The target is the ParE toxin of an archaeal parDE type II toxin-antitoxin system.

Target sequence: MINKEFIVQLSPELFKSKIEIEAELQNGNKTNEKLYSLILKAIQFLKEKRTGAPISKKLPIYEYYEKKYEITNLFMMDLTRGSRGFYTIVSGGELKVLQIILEVEETHKGYERKGKYN

Starting nanobody, numbered sequentially along the chain: QVQLVETGGGLVQPGGSLRLSCTASGFPFFFYGMNWVRQAPGKGLEWLSRISLLSGRTKYADSVKGRFTISRDNAKNTLYLQMNSLQPDDTAVYFCARDEKPGPEIDMDYMSWGQGTQVTVSS

The predicted pose of the binder on its target:
């Protein structure tokens, strides 16, 4: 029996966001509560050993993450109500497989809305 | 605190080999592109090699391609430079450098540096 260890990690930006939102929630600021819930759902998705859909290397979203994180594969998780998470899989060394959640997207139009309201 | 500590420098004869190590701490090493840069006596900084975050893709300056090999051990938070066929003009202080901006582009203005290790190639 091969005992590969599967490890779920967050990108540094996503981890920072999670920590910041936790502090906000502790102080009664619920502005980012939905994003926090999506981060937790993305972690749970992978811990339940579910598999996301592979993303073609020809798509703009793949090129975006390839430039930013220099990934060689990309998968998408369907979370809830059109929300998505993006992750990559890499070797973690001796019998370790890392599943790295790069970003979560609150809705299909979430990025456009954030940019417009700044 | 971000720390990069280079070791493995020293005196070596022409044609010799040397392996440099850079131990990283204070940041999630695996998620950063890492570089080797050198500064020869009286000269400016010369970028030598980069290894990407995650996938470990490598790139080399023409001056060292085929002679130097960059690698990383993410379990030990350590970057390596294997240097072969060393010549006197490889004499320099060698720095380990972490990328400070995303993407594969080499921009030495956006790097964090270690303190360096001296390599001297002399007969």

All structures and outcomes here come from computation, not from experiment.

## Candidate 1: P28K, R50F, G103L

With P28K, R50F and G103L, predicted binding falls far below that of the parent, here the starting nanobody. In the parent, P28 rests on target P12, R50 forms a salt bridge with target E70, and G103 grazes target K67, K68 and E70. The candidate has no reliable pose. Phenylalanine cannot replace the arginine's charge, but any of the changes could be responsible.

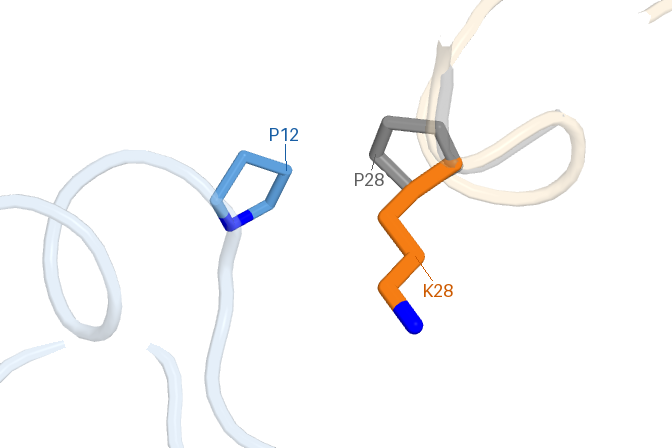
Binder P28K by target P12, overlaid on the parent's pose, with the old side chain gray, the new one orange and target residues blue. The close-ups each come from a single predicted structure, whose polar contacts are dashed; only those that persist from model to model count as bonds in the text.

## Candidate 2: F31W, S52D, L53F

Combining F31W, S52D and L53F greatly lowers predicted affinity. The parent's F31 lies against target S11, P12 and I100, its S52 against target E70, and its L53 against target Y69 and E70. No dependable complex emerges after the changes. Aspartate may repel E70, or the larger rings may not fit.

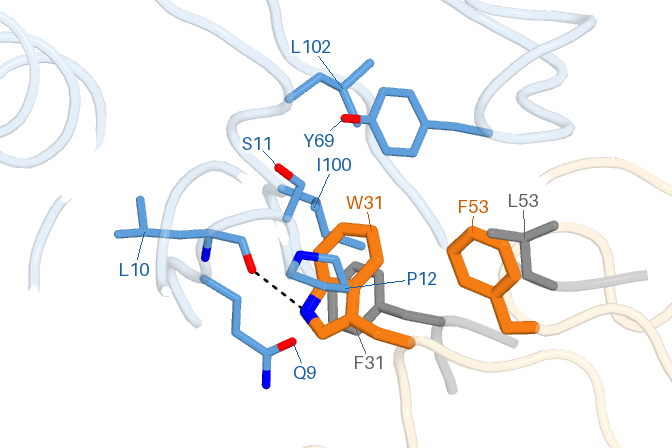
Binder F31W and L53F, with target residues including S11, P12, Y69 and I100.

## Candidate 3: P28L, R50S, S52L

A candidate carrying P28L, R50S and S52L underperforms the parent in silico by a wide margin. Its placement is uncertain, so only the old contacts offer clues. Serine cannot keep the salt bridge to target E70, leucine at 52 may crowd that same glutamate, and the proline that met target P12 is gone.

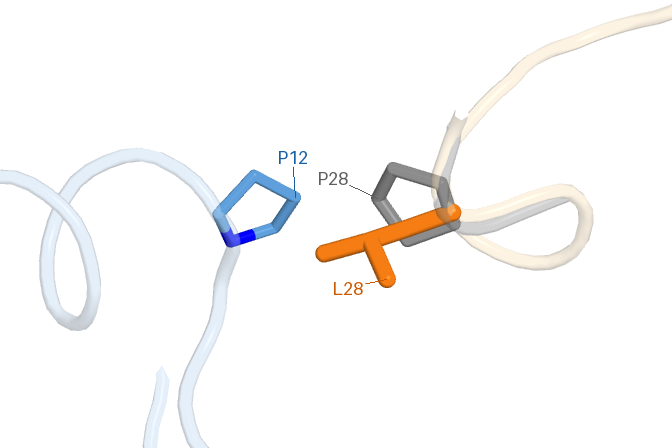
Binder P28L next to target P12, superimposed on the parent's pose.

## Candidate 4: G103Q

G103Q alone reduces predicted binding. The CDR3 glycine brushes target K67, K68 and E70, whereas glutamine finds no lasting partner, and binder P28 also loses its contact with target P12. Glycine may allow a loop shape or a close approach that a side chain disturbs.

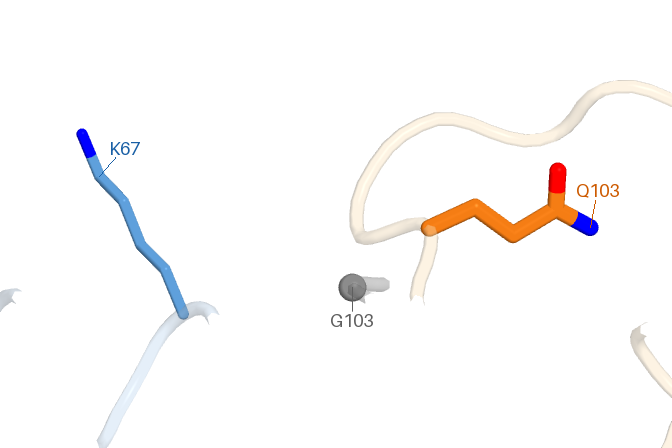
Binder G103Q with target K67.

## Candidate 5: F30Y, R50L, L53G

Predicted affinity is much lower with F30Y, R50L and L53G. In the parent, F30 covers a hydrophobic strand surface made of target V90, L98 and I100. The changes add a hydroxyl there, remove the charge paired with target E70, and delete the side chain lying on target Y69 and E70. Each is a plausible cost, and the candidate cannot be placed reliably.

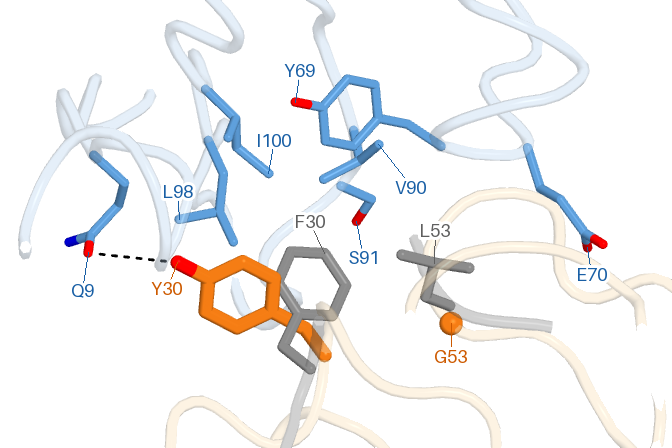
Binder F30Y and L53G, with target residues including Y69, E70, V90, L98 and I100.

## Candidate 6: P28N, F30L, P102Y

Together, P28N, F30L and P102Y improve predicted binding. Where binder P102 only skims target K68, Y102 hydrogen-bonds to target E13 and lies against E13, K68 and Y69, spanning two helical stretches. CDR1 meanwhile gives up contact: N28 does not hold target P12, and L30 only grazes target Q9, L98 and I100.

The tyrosine is the likeliest source of the gain, although this candidate does not isolate it. All three changes are carried forward in the new parent.

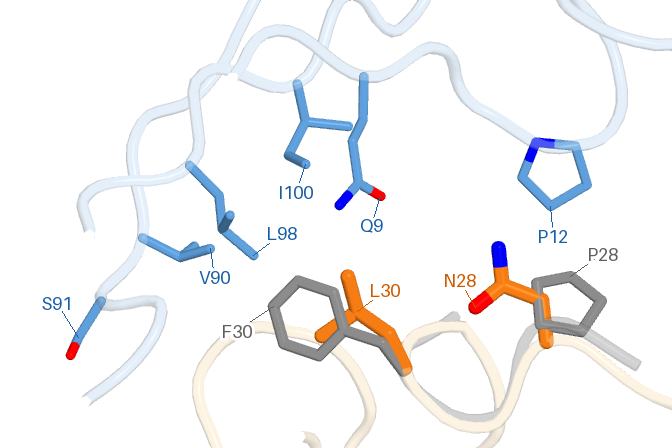
Binder F30L and P28N, with target residues including Q9, P12, V90, L98 and I100.

## Candidate 7: S55N

S55N underperforms the new parent in silico. Like serine, asparagine hydrogen-bonds to the backbone of target E70, and it adds packing and a backbone-to-backbone bond with that residue. Elsewhere, however, binder Y102 comes away from target Y69. The local gains do not explain the result, though the loss in CDR3 might.

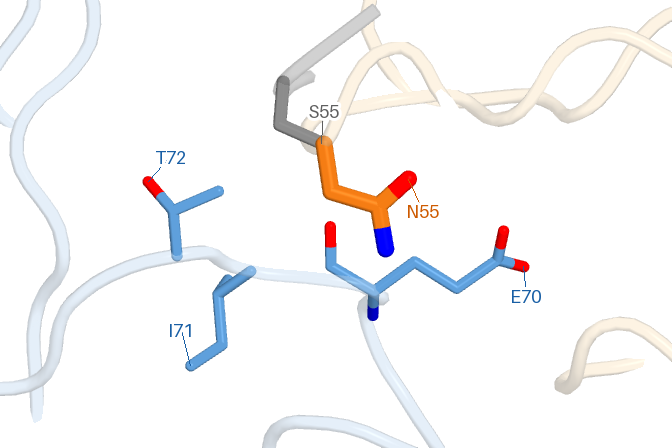
Binder S55N beside target E70, I71 and T72.

## Candidate 8: S52G, L53A, Y102P

Predicted binding is reduced by S52G, L53A and the reversion Y102P. The shortened CDR2 residues keep only faint contact, G52 with target E70 and A53 with target Y69 and E70. Binder P102 still meets target K68 but loses E13 and Y69. Binder L54 settles onto target Y69 and binder S55 rearranges against target E70, which apparently does not make up for the missing side chains.

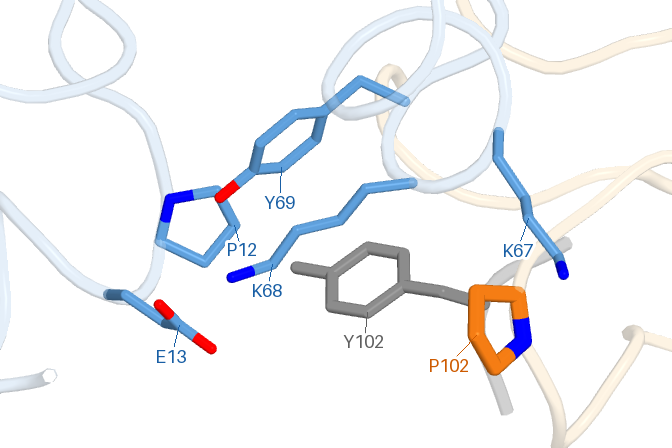
Binder Y102P with target P12, E13, K67, K68 and Y69.

## Candidate 9: M111F

M111F leaves predicted binding essentially unchanged. Neither methionine nor phenylalanine at this CDR3 position makes persistent contact with the target, which fits a neutral exchange of hydrophobic side chains. The parent keeps M111.

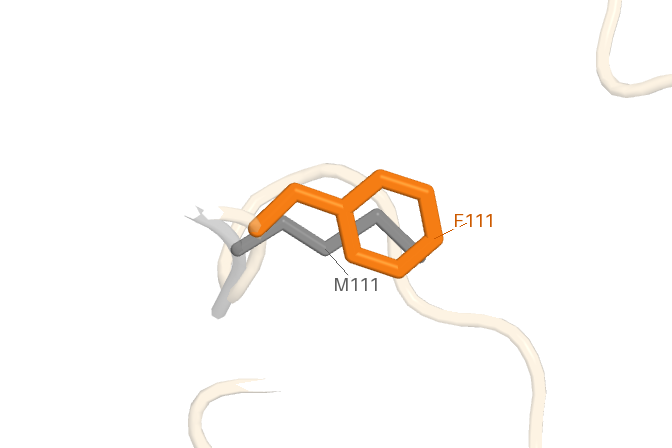
Binder M111F, with no target residue near enough to draw.

## Candidate 10: L53A

On its own, L53A lowers predicted affinity. Leucine lies against target Y69 and E70, while alanine loses Y69 and scarcely reaches E70. Binder S55 gains a backbone-to-backbone hydrogen bond with target E70, but this does not compensate. The leucine's nonpolar bulk beside the target's tyrosine appears to be worth keeping.

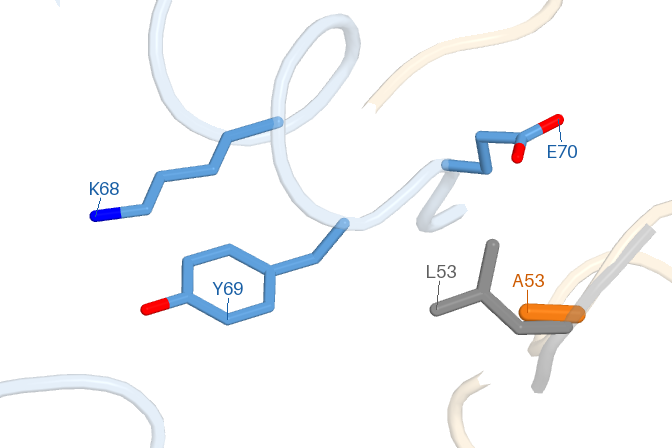
Binder L53A facing target K68, Y69 and E70.

## Candidate 11: Y102H

The Y102H candidate underperforms the parent in silico. Histidine retains the hydrogen bond to target E13 and the contact with target K68, but no longer packs against E13 or Y69. This single change shows that the residue at 102 matters to the prediction. It also suggests that the hydrogen bond is only part of tyrosine's value, with the larger ring supplying useful surface.

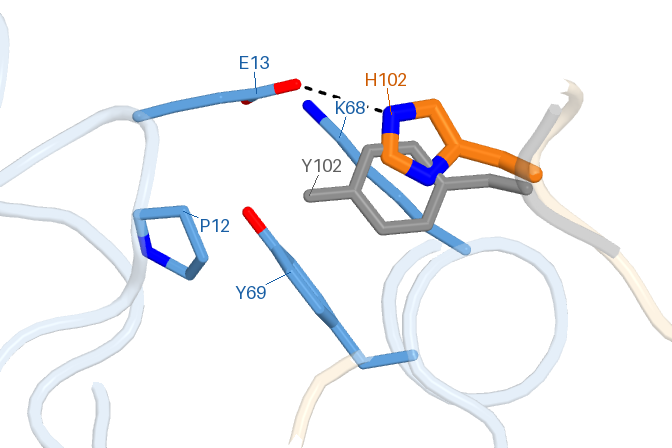
Binder Y102H among target P12, E13, K68 and Y69.

## Candidate 12: L53A, Y102P, Y110R

L53A, Y102P and Y110R sharply reduce predicted binding. Binder A53 hardly reaches target E70, and P102 trades the tyrosine's hydrogen bond and packing for glancing contact with target P12 and K68. Binder L30 does gain contact with target L98. Position 110 has no stable target partner before or after, so any cost of the arginine is probably indirect and cannot be separated from the other losses.

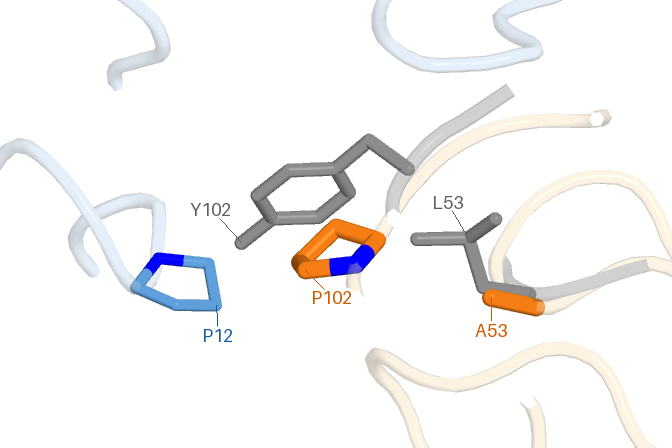
Binder Y102P and L53A with target P12, the parent overlaid on the new pose.

## Candidate 13: G103K

With G103K, predicted affinity is far lower. Lysine loses the glycine's light contacts and forms no stable ones, while neighboring Y102 comes off target K68 and Y69. New contacts appear between binder L30 and target L98, and between binder S55 and R57 and target T72, suggesting a shifted pose. As with glutamine, a long side chain seems to disturb the loop, and repulsion from target K67 and K68 may add to the cost.

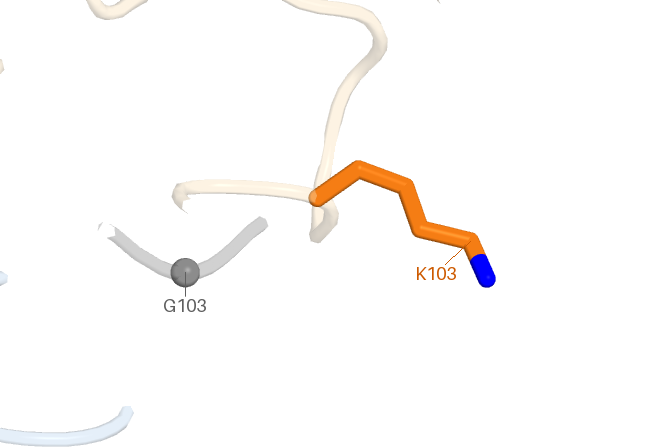
Binder G103K, with the parent overlaid on the new pose and no target residue close enough to show.

## Candidate 14: R50K, S52T, Y102F

The conservative set R50K, S52T and Y102F underperforms heavily in silico. No trustworthy pose remains. Phenylalanine lacks the hydroxyl for bonding to target E13, lysine offers target E70 a shorter reach than arginine, and threonine adds a branch beside that glutamate. Which difference matters most is unresolved, but chemical similarity does not protect this combination.

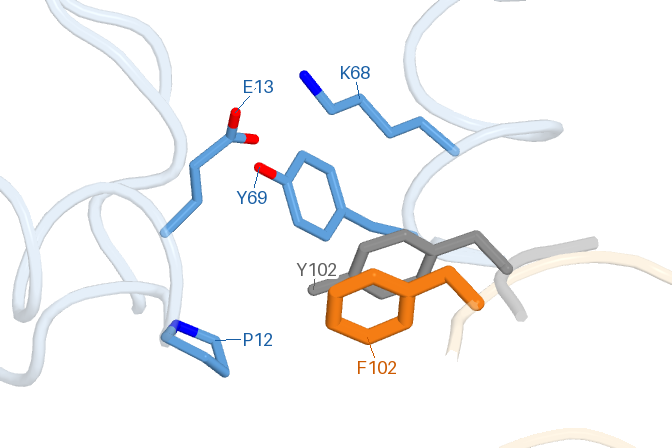
Binder Y102F with target P12, E13, K68 and Y69.

## Candidate 15: L54Q

Predicted binding drops steeply with L54Q. The parent's leucine only lightly touches target Y69, I71, T88 and V90, yet with glutamine the binder has no well-defined placement. That patch is largely nonpolar, so an amide may shed water there without finding good partners. Light contact is evidently no guarantee that a position is free to change.

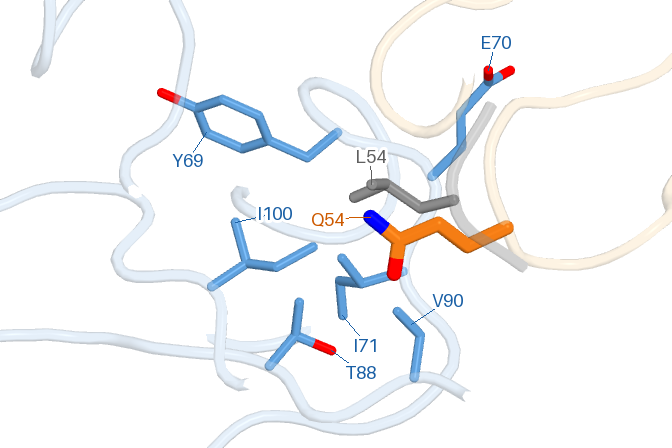
Binder L54Q, with target residues including Y69, I71, T88 and V90.

## Candidate 16: S55N, G56A, M111F

The combination of S55N, G56A and M111F outperforms the parent in silico. Binder N55 keeps the hydrogen bond to the backbone of target E70 and now also leans on target T72. Positions 56 and 111 remain without stable target contacts, and the salt bridge from binder R57 to target E66 is lost.

Since S55N alone is unfavorable and M111F alone is neutral, A56 may shape the CDR2 turn to suit asparagine. That is an inference, as G56A is not tested alone. All three changes pass into the new parent.

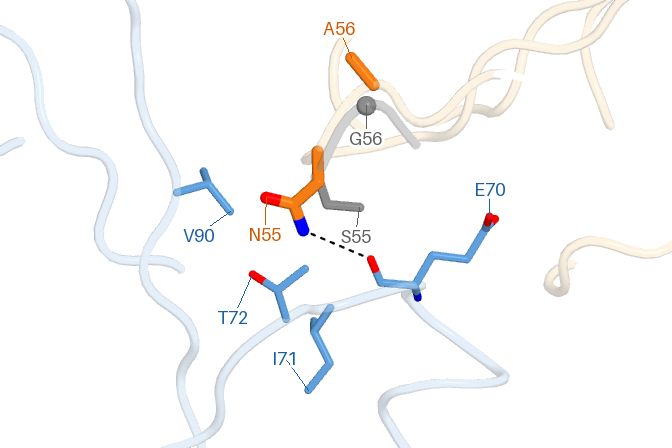
Binder S55N and G56A near target E70, I71, T72 and V90.

## Candidate 17: Y32S

Predicted affinity is higher with Y32S. Neither residue holds a contact with the target, but nearby CDR1 positions gain: N28 now rests on target P12, and F31 reaches target Y69. Removing the bulky ring plausibly lets the loop settle closer. The change is kept, and this candidate becomes the parent.

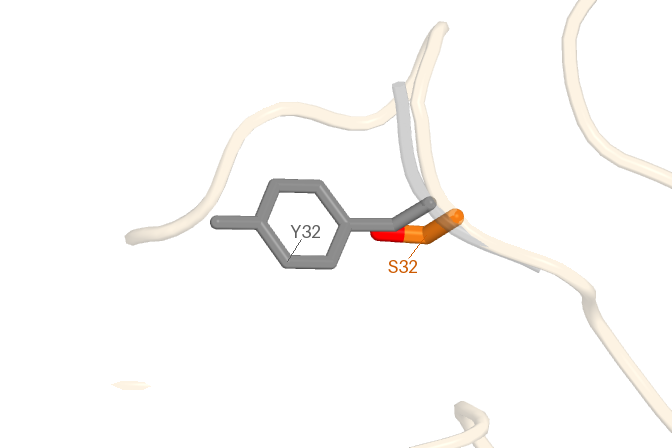
Binder Y32S, with no target residue within drawing range.

## Candidate 18: N28D, N55S, Y102P

N28D, N55S and Y102P leave predicted binding greatly reduced. Binder D28 only skims target P12, S55 holds neither target E70 nor T72, and P102 keeps none of the tyrosine's contacts with target E13, K68 and Y69. Binder R57 regains its salt bridge to target E66, bonds to the backbone of target I71 and lies on T72, without offsetting the losses. The result fits the other replacements of Y102, although the changes are not separated here.

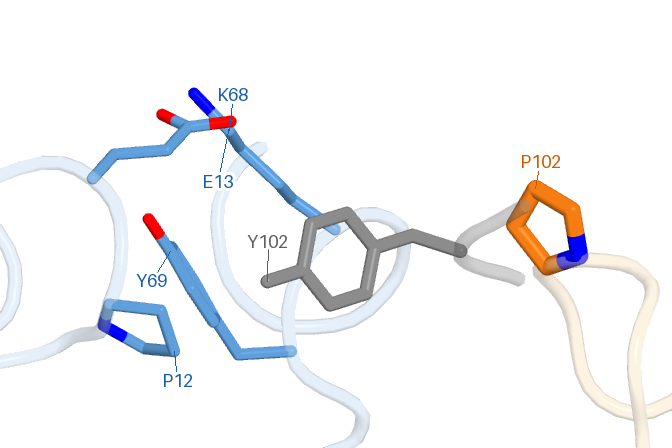
Binder Y102P shown with target P12, E13, K68 and Y69.

## The final design and what the target favors

Candidate 17 is the best design overall, with predicted binding far above the starting nanobody's and a confidently modelled interface. It carries P28N, F30L, Y32S, S55N, G56A, P102Y and M111F.

Final sequence: QVQLVETGGGLVQPGGSLRLSCTASGFNFLFSGMNWVRQAPGKGLEWLSRISLLNARTKYADSVKGRFTISRDNAKNTLYLQMNSLQPDDTAVYFCARDEKYGPEIDMDYFSWGQGTQVTVSS

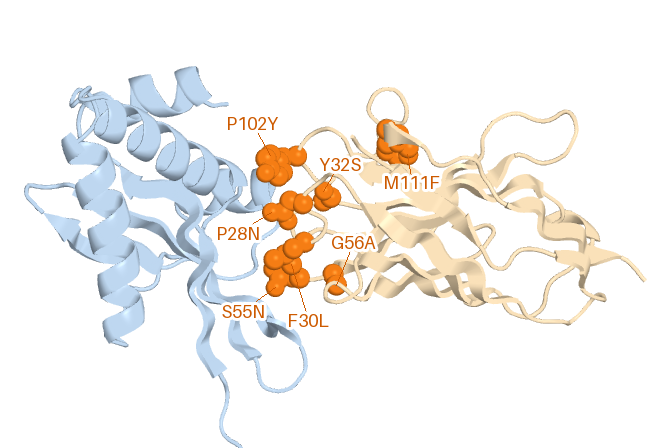
The whole final complex, with the target pale blue, the binder pale orange and side chains that differ from the start as orange spheres.

In CDR3, the predictions favor tyrosine at 102, which combines a hydrogen bond to target E13 with packing across target K68 and Y69. They also favor glycine beside it at 103.

In CDR2, they favor leucines at 53 and 54 near target Y69, each supported by a single change. Binder R50 supplies a positive partner for target E70, with the small S52 alongside. Every candidate altering either underperforms in silico, though always with other changes present. Binder N55 links the target's E70 backbone and T72, but is favored only in the company of A56 and F111.

In CDR1, the modelled interface uses an aromatic F31 against target S11, P12, Y69 and I100, a nonpolar L30 on target L98, and N28 on target P12. Serine is preferred to tyrosine at 32, apparently for its effect on these neighbors.

The predictions argue against long side chains at binder position 103, a polar amide at 54, trimming L53 or replacing Y102, and they suggest caution at R50 and S52. The salt bridge from binder R57 to target E66 appears dispensable, since the best design lacks it.